# Mutating a minibinder against a cyanobacterial M67 metallopeptidase

The target was an M67 family metallopeptidase from Cyanobacteriota. Its site was a surface of helices and loops, where exposed tryptophans and leucines lay among many arginines.

Target sequence: MIAHAERTYPEECCGLLMGYVDRQSAPERRTLVEVFPVVNAWSLTVANELATVIPEALAGLKRAKTERYWIDPRDLLQAQRYARDRQFRVIGVYHSHPDHVAIPSECDRRLAWPHYSYLIVSVHQGKSQETHSWYLDDRQQFQSETLLIQD

Starting minibinder, 68 residues: QLLPKDASPEAIEARLAETEAQAERLGISYQDLFDDAKEFVDRNIDDLESAAHLVSRFQRRLLRKVNR

Predicted structure:
Amino acid sequence: MIAHAERTYPEECCGLLMGYVDRQSAPERRTLVEVFPVVNAWSLTVANELATVIPEALAGLKRAKTERYWIDPRDLLQAQRYARDRQFRVIGVYHSHPDHVAIPSECDRRLAWPHYSYLIVSVHQGKSQETHSWYLDDRQQFQSETLLIQD
Amino acid sequence: QLLPKDASPEAIEARLAETEAQAERLGISYQDLFDDAKEFVDRNIDDLESAAHLVSRFQRRLLRKVNR
């Protein structure tokens, strides 16, 4: 994950988090076992398609891969297949913030899923600085979490 | 829940919509619904491009609900 964020600088990198979910905790606890790196598929085409879904966020969507990421649906399906073959679940997403803090943006919030972990790696001038994990609460606001890591 | 062999994309999408309505009544999370939809599409469509297309449409539908 860290190496992926550093070699992708100054663009955002992204991928899927693989592991387990304990739904008996409040809030839910997710355990990270493995990452599934993908190529950032953000494009103007993606931005235009999302603008039909979130019109009020249009201006915030028309930015480059240096500030935006997208996971191609083919990669989502391949990640799901990979997770199933190993008896994992896809528990979340990771991405990097080149030259920004490891805090979710408004765009991150609007494209986020409930019950997923969002792991953010800040990369300053090509070197990783901080890693923070976040989840979306019932009011659709990001809250800090401790993501459990196995291994 | 299986569909006939070579079910049309429209039939698969209609099935996903039925599942969505049921999940909303039962209070199932949108992420769990999306994960289940990806599994259902993967089991019923062999062509990755066609499967990805349906998943993408369903993802946008769910994002619209989350951001309403």

The binder met this site with helices 2 and 3. Their nonpolar side chains covered target P73, L76, L77, L111 and W113, while their acidic ones paired with target R23, R74, R81, R84 and R89. All structures and binding outcomes here were computed, not measured. Each design mutated the running best, initially the starting binder, and was compared with it.

## 1. D32E/A52Q

D32E/A52Q was predicted to weaken binding greatly. Binder D32, in helix 2, had formed salt bridges with target R23 and R89, and binder A52, in helix 3, had rested against target P73 and R74. The variant could not be placed reliably. Glutamine may have been too large for alanine's space, but the longer acid could also have contributed.

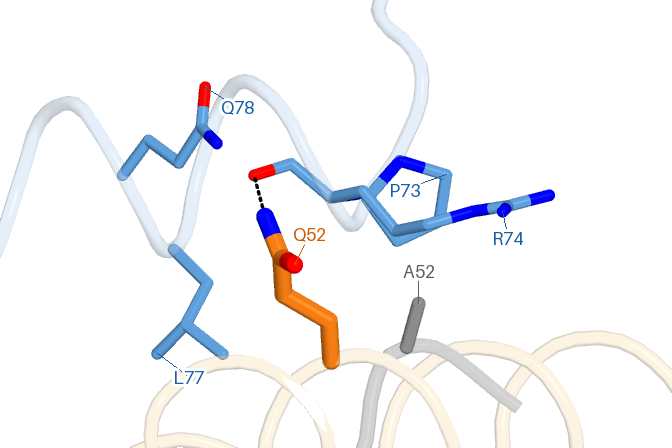
A52Q beside target P73, R74, L77 and Q78, with the old side chain gray, the new one orange and target residues blue. Dashes in these pictures mark polar contacts in a single prediction; the text follows the consensus of the predictions, so the two can differ.

## 2. Q59H/L63Y

With Q59H/L63Y, computed binding went down sharply. In helix 3, binder Q59 had lain against target W70, and binder L63 against target L111 and W113. No dependable complex emerged. Both mutations put rigid rings where flexible side chains had been, which may have fitted poorly beside the tryptophans.

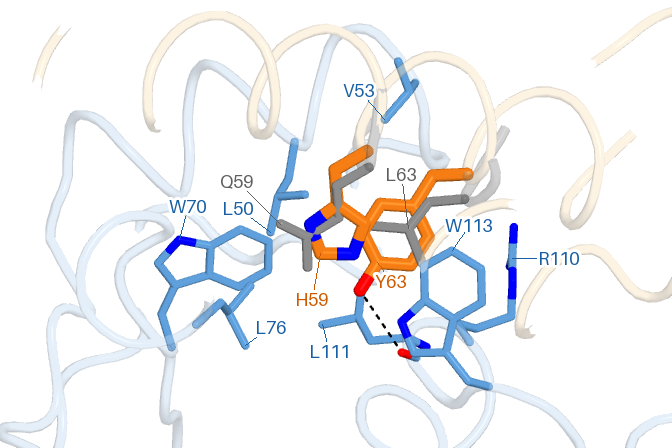
L63Y and Q59H with target L50, V53, W70, L76, R110, L111 and W113.

## 3. L48A/E49Q

The L48A/E49Q design was far inferior by the score. Early in helix 3, binder L48 had covered target R74 and L77, while binder E49 had made a salt bridge with that same arginine. The new arrangement was uncertain. Alanine removed much nonpolar surface, a plausible cost that could not be separated from the effect of neutralizing the acid.

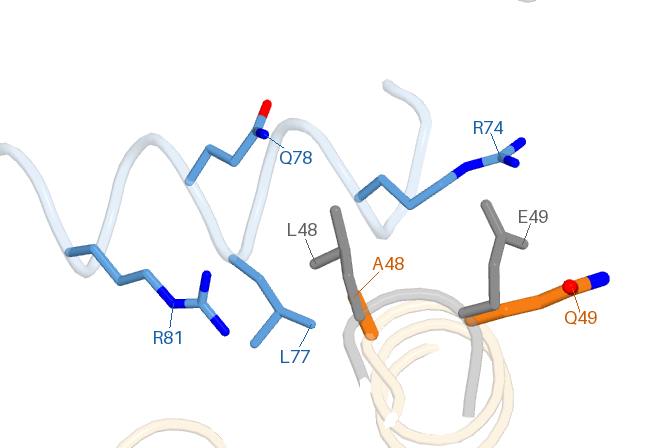
L48A and E49Q, laid onto the earlier design's pose, with target R74, L77, Q78 and R81.

## 4. D35P/L48A

D35P/L48A was predicted to bind much worse. Binder D35 had paired with target R89, and binder L48 had met target R74 and L77. Proline lacks both the charge and the backbone hydrogen that a helix uses for bonding, so it may have distorted helix 2. With L48A present again and no trustworthy pose, the cause stayed open.

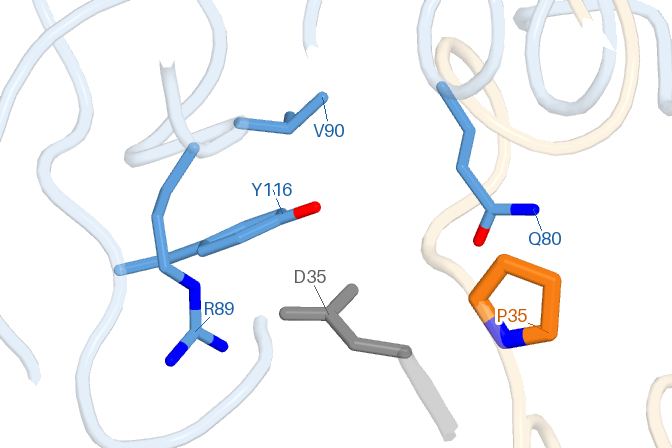
D35P, superimposed on the earlier design's pose, with target Q80, R89, V90 and Y116.

## 5. S29E/Q59H

The predicted effect of S29E/Q59H was negative. Binder S29, in the loop before helix 2, had only grazed target H115, whereas binder Q59 had leaned on target W70. The variant's contacts could not be assigned with confidence. A second decline involving Q59H suggested that glutamine suited this spot better, although histidine was never tested alone.

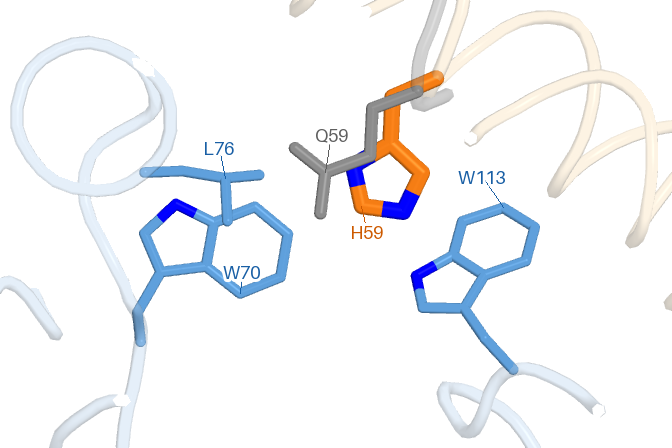
Q59H near target W70, L76 and W113.

## 6. N67H

N67H alone sent computed binding far down. At the end of helix 3, binder N67 had contacted target I54 and R110 and hydrogen-bonded to the latter's backbone. The variant had no well-defined placement. Histidine can also form hydrogen bonds, but its larger ring probably could not reproduce the small amide's geometry.

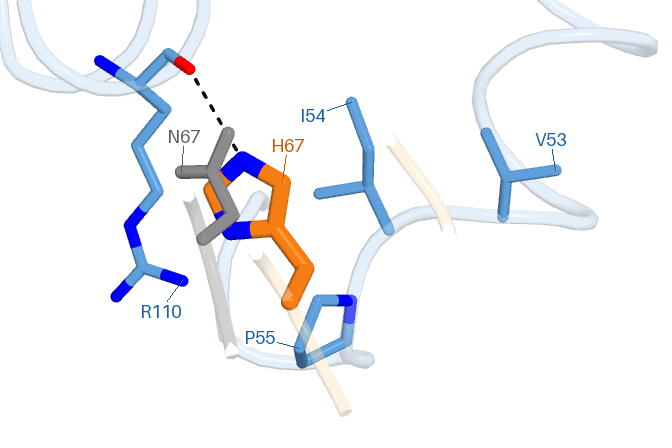
N67H with target V53, I54, P55 and R110.

## 7. K5R/Q22E

K5R/Q22E was predicted to strengthen binding, and it replaced the starting binder as the running best. Neither binder position 5, in a loop, nor position 22, in helix 1, touched the target consistently before or after. The contacts did not explain the gain, and neither mutation could be credited individually.

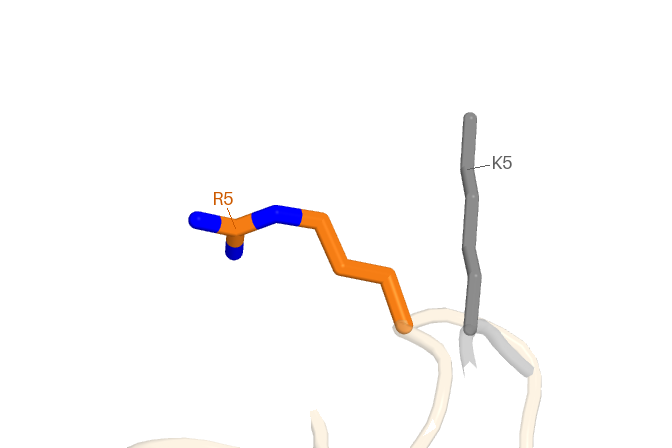
K5R, with no target residue close enough to be drawn.

## 8. V66L

With V66L, computed binding went up, and the mutation was carried forward. Near the end of helix 3, binder V66 had only brushed target W113 and Q140. Leucine, one carbon longer, settled against target W113 and P114. Its extra reach probably buried more of those two rings, and its greater preference for helices may also have helped.

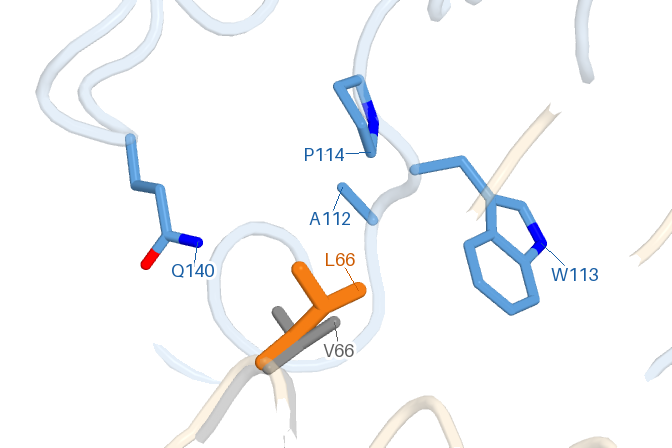
V66L beside target A112, W113, P114 and Q140.

## 9. D6G/I45T

The D6G/I45T design was superior by the score and became the running best. Both binder positions lay in loops and lacked lasting target contacts in either form. Elsewhere, binder L48 gained contact with target Q78, while binder D42 lost its close packing against target R81 but retained a salt bridge. A changed loop may have shifted the helices a little, though the contacts gave no direct explanation.

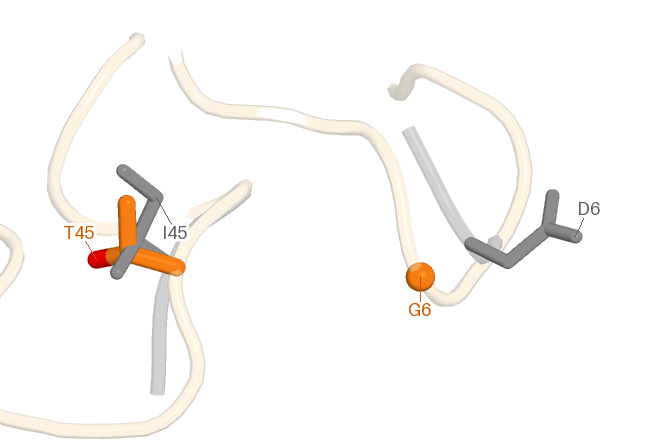
D6G and I45T, with no target residue near enough to show.

## 10. F34L

F34L was predicted to bind worse. In helix 2, binder F34 had spanned target L76 and W113, but leucine reached only the tryptophan. Binder Q59 gained contact with target W113, and binder R64 lost its hydrogen bonds to target T52. The aromatic ring seemed to bridge two nonpolar patches that the smaller side chain could not cover together.

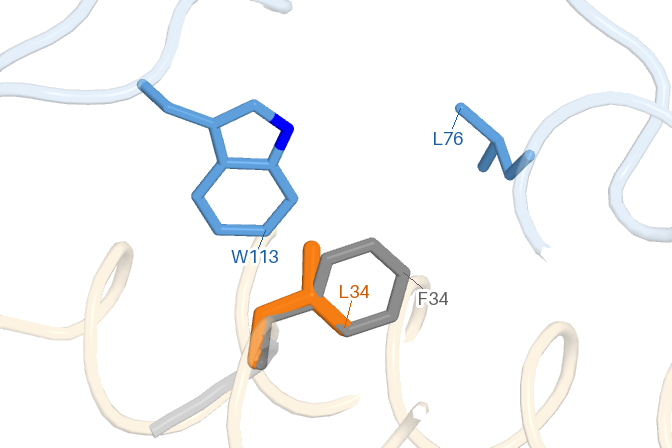
F34L with target L76 and W113.

## 11. K38A/L62F

K38A/L62F had a strongly negative predicted effect. Binder K38, in helix 2, had lain along target L77 and Q80, which alanine scarcely reached. In helix 3, binder F62 kept leucine's contact with target W113 and added target P114, and binder Q59 also reached that tryptophan. However, binder Y30 and Q31 both lost target W113, and the latter lost target P114 too. The new ring may have displaced helix 2, or alanine may have left a gap beneath it.

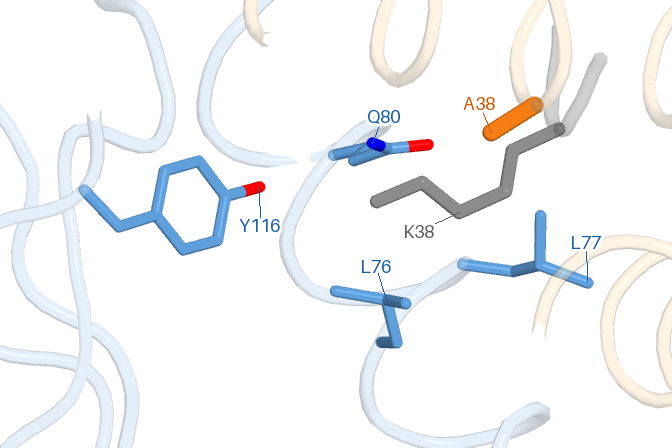
K38A beside target L76, L77, Q80 and Y116.

## 12. V55R/L66R

Computed binding went down steeply with V55R/L66R. Along helix 3, binder V55 had touched target L77, and binder L66 had covered target W113 and P114. No reliable bound structure was obtained. Two long cations probably suited neither these nonpolar spots nor the arginine-rich surface around them.

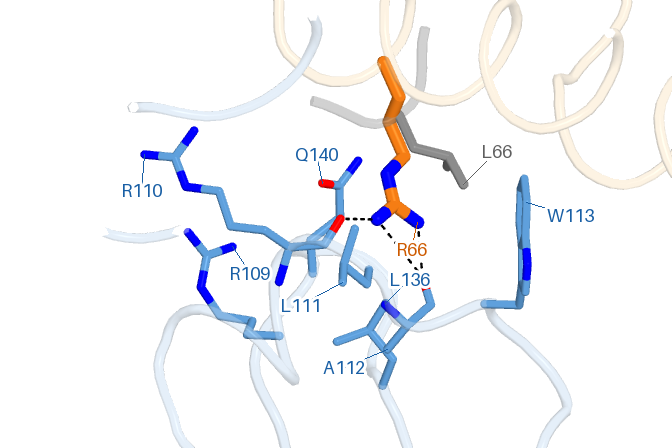
L66R with target R109, R110, L111, A112, W113, L136 and Q140.

## 13. E39D/E49S

E39D/E49S left computed binding essentially unchanged and was not carried forward. In helix 2, binder D39 preserved glutamate's hydrogen bond to target Q80 and salt bridge to target R84, and also sat closely against that glutamine. Binder S49 gave up the salt bridge to target R74 and hardly reached it, while binder N67 lost a hydrogen bond to target R110. The bridge to target R74 thus appeared dispensable, unless E39D had offset its loss. That made L48A the likelier cause of the decline in design 3.

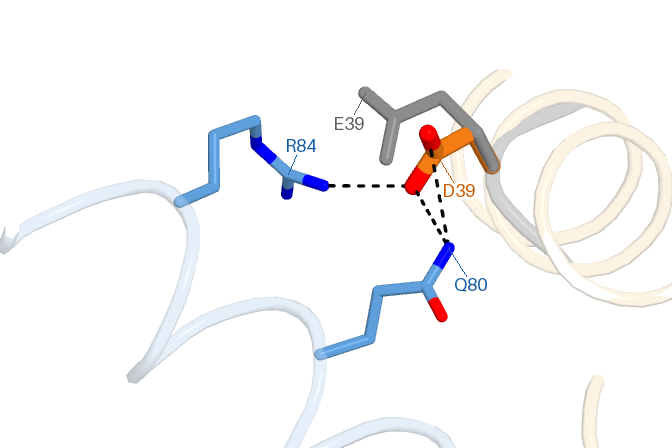
E39D with target Q80 and R84.

## 14. S29P/K38R

S29P/K38R was predicted to weaken binding severely. Binder S29 had made glancing contact with target H115, and binder K38 had rested on target L77 and Q80. The variant's position on the target was unresolved. Arginine preserved the charge, so its broader tip, or proline's constraint on the loop, was a more plausible cause.

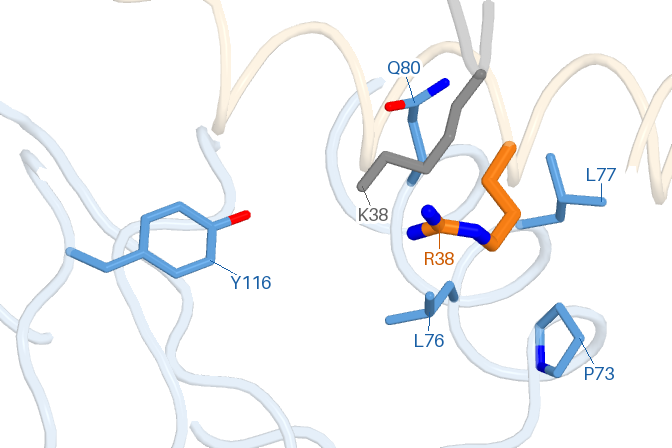
K38R, overlaid on the earlier design's pose, with target P73, L76, L77, Q80 and Y116.

## 15. R60E/L66R

By the score, R60E/L66R was far inferior. In helix 3, binder R60 had lain against target E49 and V53, forming a salt bridge with the acid. Glutamate reversed the charge and kept only faint contacts. Binder R66 left target W113 and P114, hydrogen-bonding instead to target Q140 and the backbone of target R109, R110 and A112. This put it near the like charge of target R109, and binder N67 lost a hydrogen bond to target R110. The new bonds apparently could not repay the repulsion, lost packing and broken ion pair.

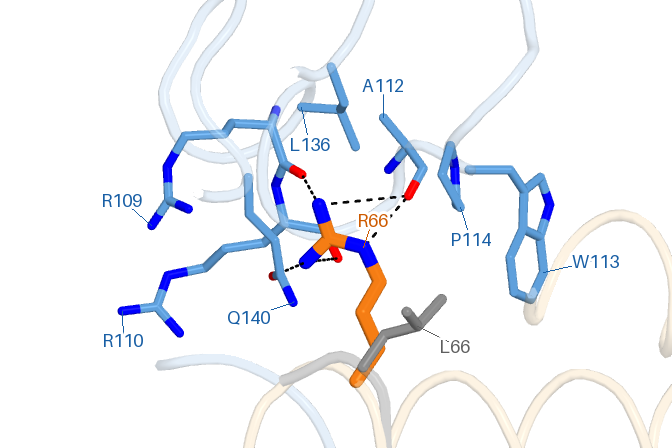
L66R among target R109, R110, A112, W113, P114, L136 and Q140.

## 16. D42W/E49R

The D42W/E49R design was predicted to bind far worse. Binder D42, in helix 2, had touched target L77 and paired with target R81, while binder E49 had paired with target R74. The modelled complex was too uncertain to read. Since serine had been tolerated at binder position 49 alongside E39D, likelier causes were repulsion from the new arginine or the exchange of a small acid for bulky tryptophan.

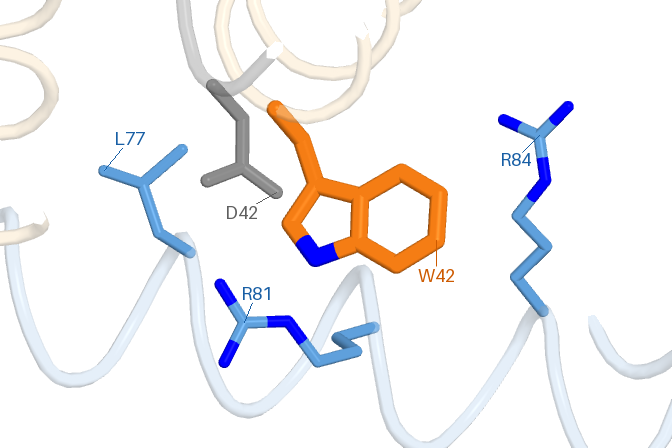
D42W beside target L77, R81 and R84.

## The resulting binder

Design 9 was the best overall. It carried K5R/D6G/Q22E/I45T/V66L and was predicted to bind far better than the start, with a confidently modelled interface.

Final sequence: QLLPRGASPEAIEARLAETEAEAERLGISYQDLFDDAKEFVDRNTDDLESAAHLVSRFQRRLLRKLNR

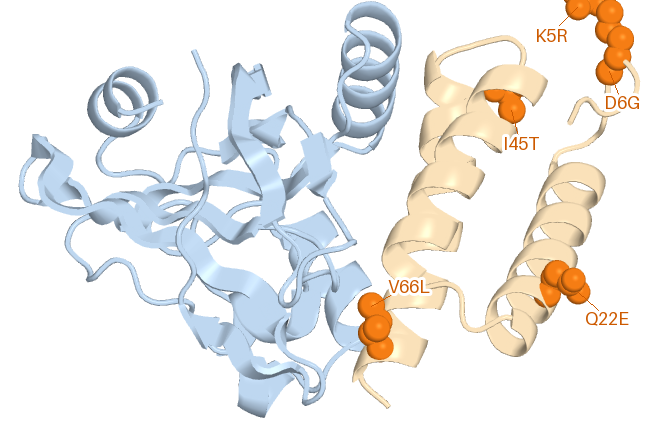
The whole final complex, with the target pale blue, the binder pale orange and side chains that differ from the start as orange spheres.

## What this target wants from a binder

The predictions favored well-fitted nonpolar cover over two patches. Binder Y30, Q31, F34, L62 and L66 surrounded target W113, and single mutations supported phenylalanine over leucine at position 34 and leucine over valine at 66. Binder K38, L48, A52 and V55 covered the area around target P73 and L77. Paired mutations suggested, less firmly, keeping long side chains at 38 and 48, a small one at 52 and a nonpolar one at 55.

Around these patches, the favored design set binder D32, D35, E39 and D42 against target arginines, and binder R60 against target E49. It kept binder Q59 against target W70, binder L63 against target L111, and the small amide of binder N67 at the backbone of target R110. A shorter acid at binder position 39 and serine at 49 were tolerated together.

The predictions disfavored histidine at binder position 67, along with designs that added arginine at the interface, put proline in or just before helix 2, trimmed packing residues to alanine, or introduced bulky rings at existing contacts.